# A nanobody against Arachis thioredoxin

The target was a thioredoxin from Arachis, possibly one domain of the full protein, and the starting design was a 125-residue nanobody.

Target sequence: MCGTAITEINETQFNDTVLKANRSVLVEFVANWCGPCRLISPTMESLTQEYEDRLTVTKVDHDANPRLIEEYKVYELPTLIHFKNGQEVPESRRESAITKVKLKDYVDALLESISIS

Starting nanobody: QVQLVESGGGSVQAGGSLRLSCAASGTISSLFAVGWFRQAPGKEREGVAALYIGFGLAYYADSVKGRFTVSLDNAKNTVYLQMNSLKPEDTALYYCAAATRSRASSNLGYAMDYWGQGTQVTVSA

Folding the sequences together gives this model.
């Protein structure tokens, strides 16, 4: 099946796409200059395709969305935050460079928590 | 504390090559990134290339892609910038800089914690 690229959203779309979503949303904060963001991009695309029935994966450009960056205190890139029921899930934040293995571990834990609730 | 010392600058004719070195006084493998920047007279400093330590991943500005290569020699604690097919517009003072964390900067890039003093590259037509 043909995969879909991760949808980029901005400040005007964030409330409806992330906070009002009926399901878990994983938000990746990125930038064009972020080399490690490009390193994990294939894994993020795989997550989007593999788990599209349970998890929405989005990305937000750091440079274009200063209000979101300030509100969520996104100081490092990449940063991953899991949102559920209109709120940042406690302890879900992963900052800085992340390896493919650690990203899969993070996602496995996230999917387990979704299954429980 | 990391000190960075650039070397390898000089004058060459267009089409020539130079290799810049950035020797670090601290352990380079503990850094997040080492970047090369340049500043031509009357222009703002711009990023040229970066090496993301521990990932084997490099970034290049569009103006230098295919001509410049960044690499690491861990044993010598040194990052290199190999510059090939040099053009007069590559003339600038070249700096290496290092980031200890993947911290975003208001300057649309990673924040650099340490800077070298620079080495001059001059490319004649």

Numbering runs sequentially along each chain and follows no antibody scheme. All structures and binding effects here are model predictions, and experiments might show otherwise.

The nanobody sat over the target's W33 to L39 stretch and neighboring loops. F32 of CDR1 touched target P36, while Y52, F55 and L57 of CDR2 covered target G35, P36, L39 and A97. In CDR3, R101 formed a salt bridge with target E76, S102 and A104 made backbone hydrogen bonds with target L77 and Y75, L108 touched target D63, and Y110 lay against target W33 and P36.

Each mutant was made from, and compared with, the best design so far, called the incumbent. Substitutions always refer to the nanobody.

## F32H/Y52R

F32 and Y52 both packed on target P36, and Y52 also touched G35 and hydrogen-bonded to the backbone of W33. Predicted binding was weaker, so the incumbent stayed. The mutant could not be placed reliably. Aromatic rings stack well on proline, which more polar replacements may do less well.

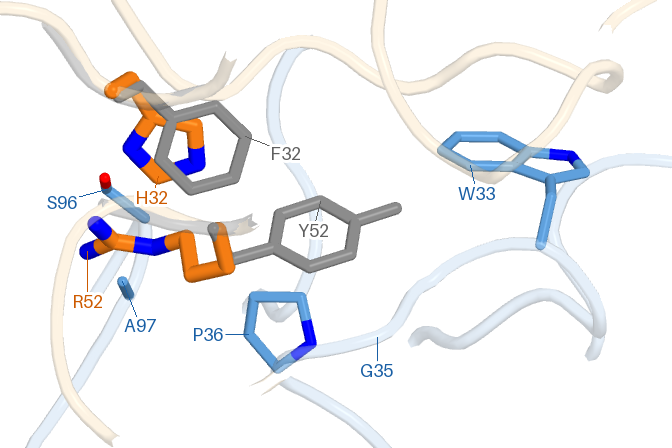
Y52R/F32H laid onto the earlier pose near target W33, G35 and P36, with old side chains gray, new ones orange and target residues blue. These views use one predicted model apiece and draw its polar contacts as dashes; the text follows the consensus of the predictions, so the two can differ.

## F32L/R103L

F32 rested on target P36, while R103 of CDR3 only grazed target Y75 and E76. Predicted affinity decreased, and the pair was dropped. No dependable pose emerged. Leucine kept position 32 hydrophobic, so perhaps ring shape mattered, although losing a positive charge near target E76 could also have hurt.

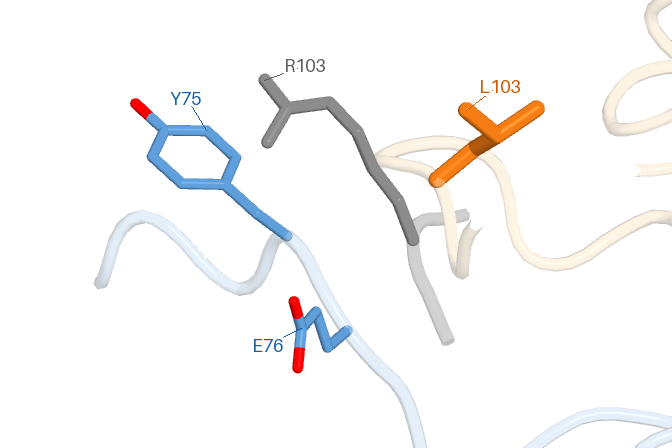
R103L beside target Y75 and E76.

## L57Y/Y110M

L57 touched target G35. Y110 packed on target W33, C34, P36 and L77 and hydrogen-bonded to the L77 backbone. The pair was predicted to impair binding and was discarded. Its placement was uncertain, but methionine lacks tyrosine's ring and hydroxyl, and a tyrosine at 57 may have been too bulky.

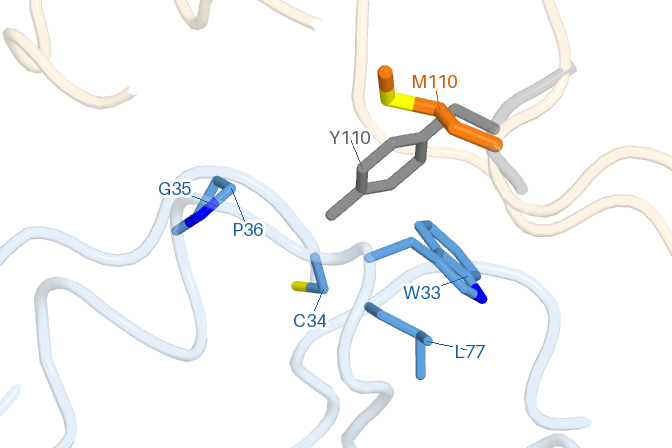
Y110M among target W33, C34, G35, P36 and L77.

## L57A/A104V

L57 lay against target G35, while A104 packed on target W33, H62 and L77 and made a backbone hydrogen bond with Y75. Predicted affinity increased, and this mutant became the incumbent.

A57 now touched target L39. V104 kept alanine's contacts and added packing on target Y75 and E76, while the nanobody's Y110 lost touch with target C34. Valine's extra methyl groups plausibly filled spare room, though the smaller residue at 57 may have contributed too.

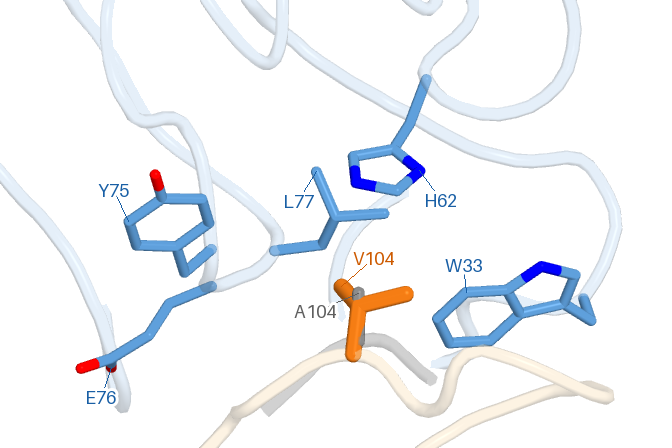
A104V among target W33, H62, Y75, E76 and L77.

## Y59F/G109R

Y59 of CDR2 packed on target R38, and G109 of CDR3 just brushed target W33. Predicted binding was much weaker, and neither substitution was kept. With no trustworthy pose, the cause was unclear. Phenylalanine removed a hydroxyl near an arginine, while replacing glycine may have crowded or strained CDR3.

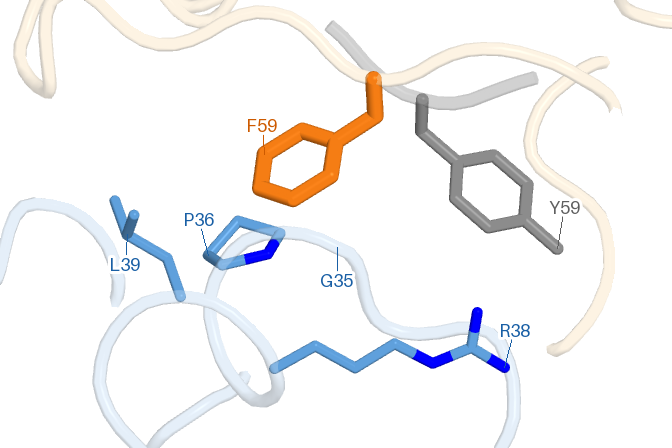
Y59F near target G35, P36, R38 and L39.

## F32H/S102K

F32 touched target P36. S102 hydrogen-bonded to target E76 and to the backbones of L77 and S96, also packing on S96. Predicted affinity fell sharply, leaving the incumbent in place. The binding geometry was unresolved. Lysine might seem a good partner for target E76, but it may not fit so close to the target's backbone, and F32H remained a suspect.

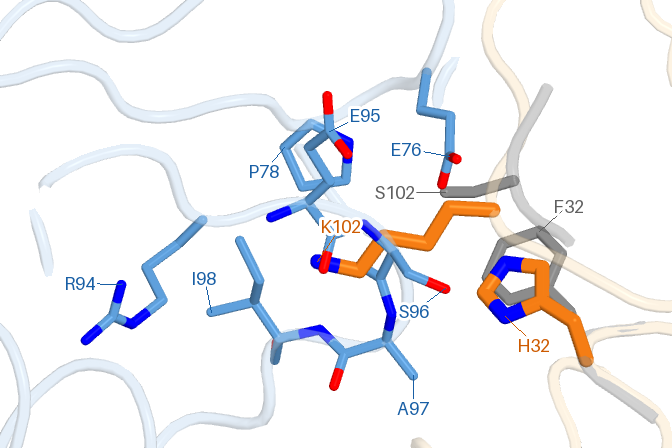
S102K/F32H laid onto the earlier pose, with target E76, P78, S96 and A97 among the residues drawn.

## Y59I/Y110K

Y59 leaned on target R38, while Y110 packed on target W33, P36 and L77 and bonded to the L77 backbone. These substitutions were predicted to impair binding severely and were set aside. No convincing complex was obtained. Lysine probably suited the hydrophobic patch poorly, and isoleucine offered target R38 no polar partner.

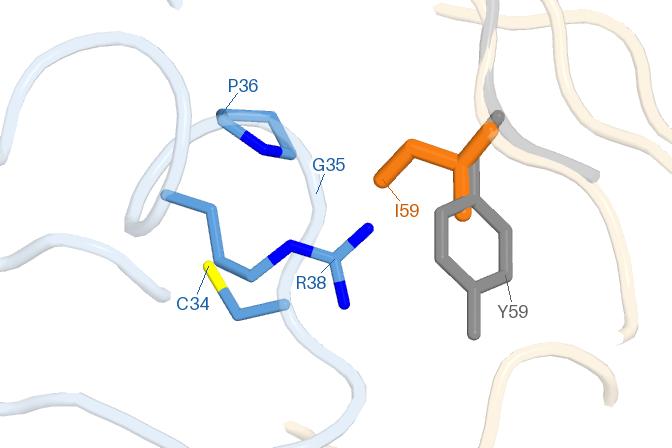
Y59I laid onto the earlier pose near target C34, G35, P36 and R38.

## F55V/G109T

F55 spread across target P36, L39, A97, I98 and T99, whereas G109 scarcely met target W33. Predicted binding weakened greatly, and the incumbent stood. The mutant had no well-defined position. Valine may have been too short to span the patch, or threonine may have distorted CDR3.

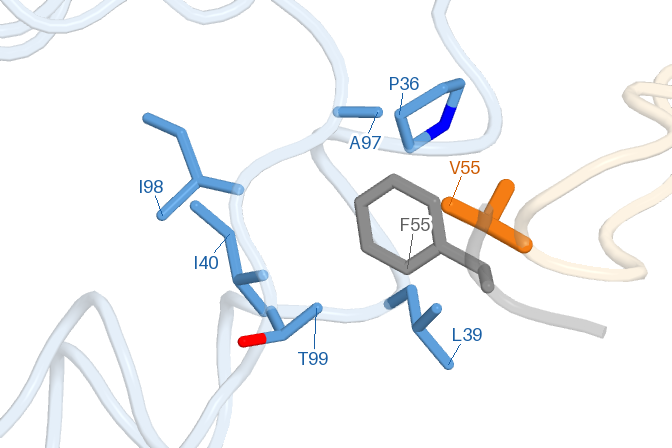
F55V facing target P36, L39, I40, A97, I98 and T99.

## V104A/G109A

V104 packed on target W33, H62, Y75, E76 and L77 and shared a backbone hydrogen bond with Y75. G109 lay at the edge of target W33. Predicted affinity decreased steeply, so the mutant was dropped. It could not be docked with confidence. Since the starting design had a defined pose with A104, even a methyl group at 109 may have been disruptive, on top of any packing lost with valine.

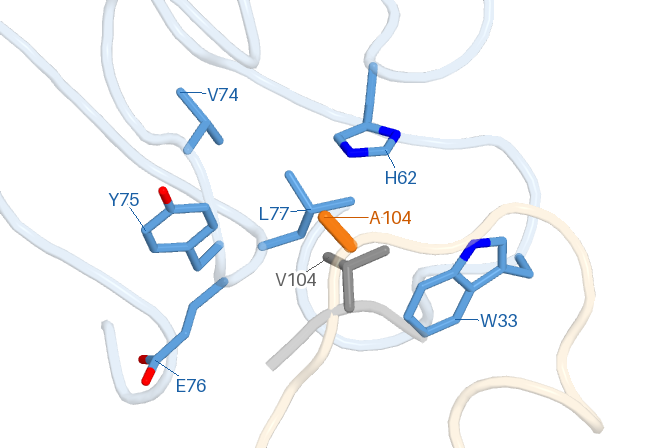
V104A among target W33, H62, V74, Y75, E76 and L77.

## Y59H/S102A

Y59 packed on target R38, and S102 hydrogen-bonded to target E76, L77 and S96. Predicted binding was stronger, and both substitutions were carried forward.

H59 formed a hydrogen bond with target R38, which an unprotonated ring nitrogen can accept. A102 gave up the bond to target E76 but kept backbone hydrogen bonding with L77 and S96, and the nanobody's R101 gained packing on target E76. The serine hydroxyl thus appeared dispensable, although neither substitution could be credited separately.

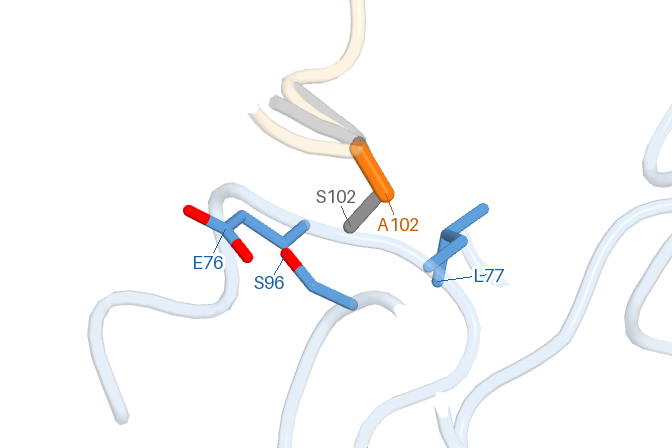
S102A beside target E76, L77 and S96.

## F55S/Y110E

F55 covered the target's patch around L39 and A97, while Y110 packed on target W33 and P36 and bonded to the L77 backbone. A large decrease in affinity was predicted, and the pair was not kept. No reliable pose was found. Trading both rings for polar or charged groups likely left these hydrophobic surfaces poorly covered.

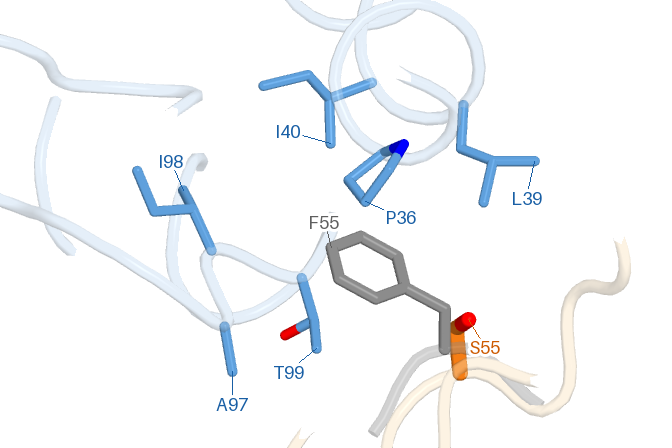
F55S laid onto the earlier pose near target P36, L39, I40, A97, I98 and T99.

## F55L/H59N

F55 packed on target P36, L39, A97, I98 and T99, and H59 hydrogen-bonded to target R38. The pair was predicted to improve binding and gave the new incumbent.

L55 held the same patch apart from target I98, so an aromatic ring was apparently unnecessary. N59 kept the bond to target R38, for which its amide oxygen is a natural acceptor. The nanobody's R101 lost a salt bridge with target E95. These contacts did not explain the gain.

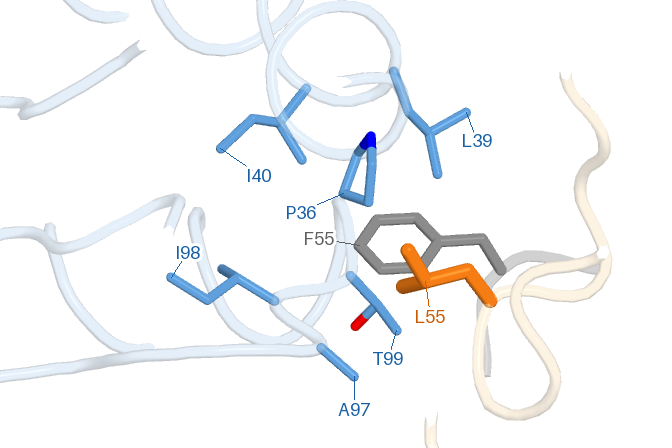
F55L facing target P36, L39, I40, A97, I98 and T99.

## A58T/N59H

A58 of CDR2 had no lasting contact with the target, while N59 hydrogen-bonded to target R38. Predicted affinity decreased, and the incumbent was retained. T58 made no stable contact either, and H59 only grazed target R38. Histidine had made that bond earlier, so its loss probably depended on the surroundings, perhaps T58 or L55.

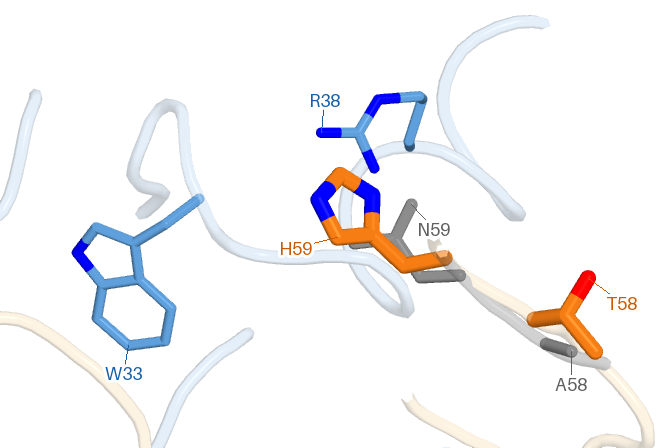
N59H/A58T with target W33 and R38.

## Y52F/A102H

Y52 packed on target P36, while A102 touched target S96 and made a backbone hydrogen bond with L77. Predicted binding was far weaker, and the mutant was discarded. Its orientation was uncertain. Histidine, like lysine, may have been too large at 102, though loss of the Y52 hydroxyl could also have mattered.

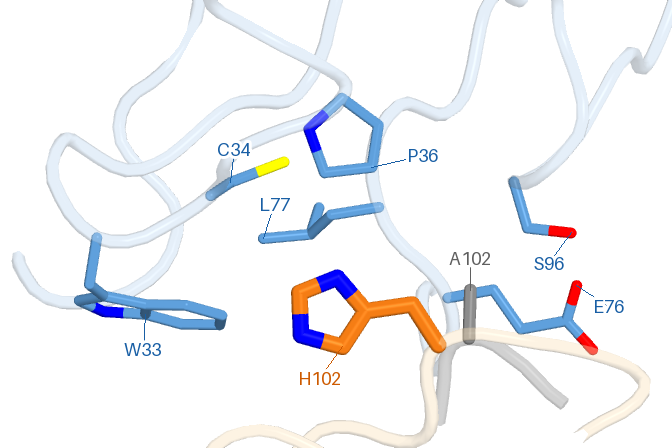
A102H near target W33, C34, P36, E76, L77 and S96.

## N59W/G109W

N59 bonded to target R38, and G109 made only glancing contact with target W33. Predicted affinity dropped markedly, so neither tryptophan was kept. No credible placement resulted. Tryptophan lacks asparagine's acceptor oxygen, and its bulk would be hard to accommodate if 109 needs glycine.

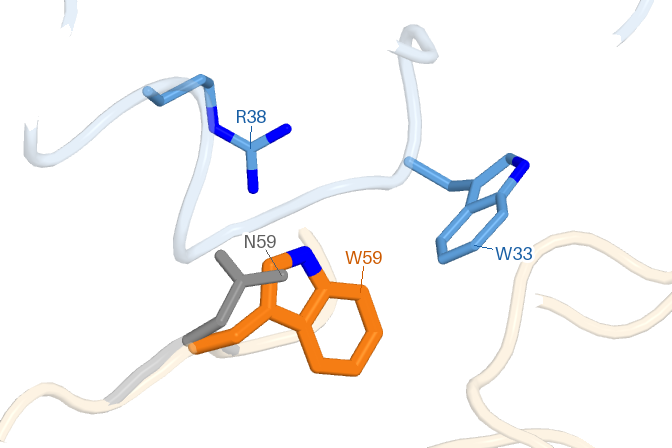
N59W laid onto the earlier pose beside target W33 and R38.

## A102S/Y110S

A102 lay against target S96 and the L77 backbone, while Y110 packed on target W33 and P36 and also bonded to that backbone. The pair was predicted to impair binding greatly and was dropped. The pose was unresolved, but serine had worked at 102 in earlier incumbents, making loss of Y110 the likelier cause.

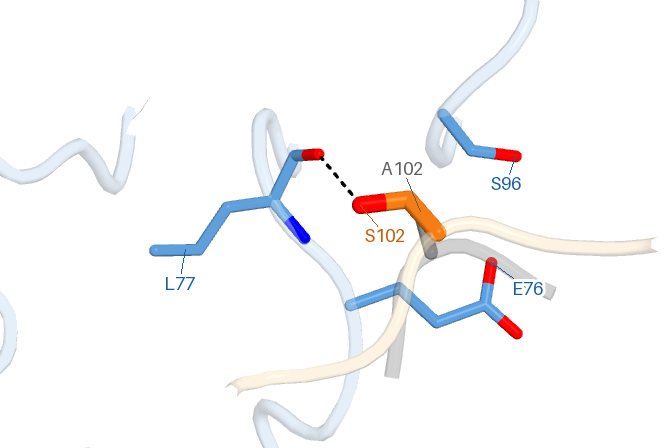
A102S beside target E76, L77 and S96.

## L55I/V104Y

L55 touched target P36, L39, A97 and T99. V104 packed on target W33, H62, E76 and L77, with a backbone hydrogen bond to Y75. Predicted binding was much weaker, and the incumbent held. The mutant could not be positioned reliably. Tyrosine may have overfilled the space at 104, and isoleucine's branching near the backbone may have fitted poorly at 55.

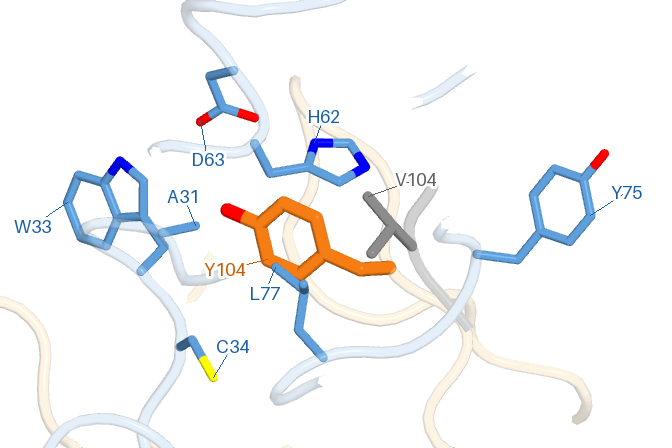
V104Y among target W33, C34, H62, D63, Y75 and L77.

## What the predictions favor

The best design overall came from the F55L/H59N mutant and carried F55L/L57A/Y59N/S102A/A104V relative to the start. Its predicted binding was far stronger than the starting design's, with moderate confidence in the modelled interface.

Final nanobody: QVQLVESGGGSVQAGGSLRLSCAASGTISSLFAVGWFRQAPGKEREGVAALYIGLGAANYADSVKGRFTVSLDNAKNTVYLQMNSLKPEDTALYYCAAATRARVSSNLGYAMDYWGQGTQVTVSA

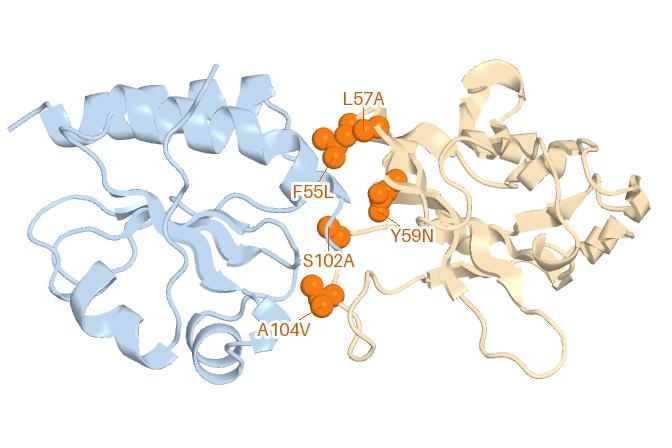
The whole final complex, with the target pale blue, the nanobody pale orange and side chains that differ from the start as orange spheres.

Because substitutions came in pairs, preferences at single positions remain inferences. The predictions favored aromatic cover for target P36 and W33, supplied by the nanobody's F32, Y52 and Y110. They favored leucine at 55 over target L39 and A97, alanine at 57, and a compact hydrogen-bond acceptor at 59 facing target R38.

Along the target's Y75 to L77 loop, the favored arrangement was a small residue at 102 and valine at 104, both making backbone hydrogen bonds. R101 paired with target E76 and L108 touched target D63, though neither was varied.

The predictions argued against bulky residues at 102 or 104, short or polar ones at 55, and replacing F32, Y52 or Y110. They also favored leaving G109 alone: it hardly touched the target, yet every mutant that replaced it was predicted to bind far more weakly.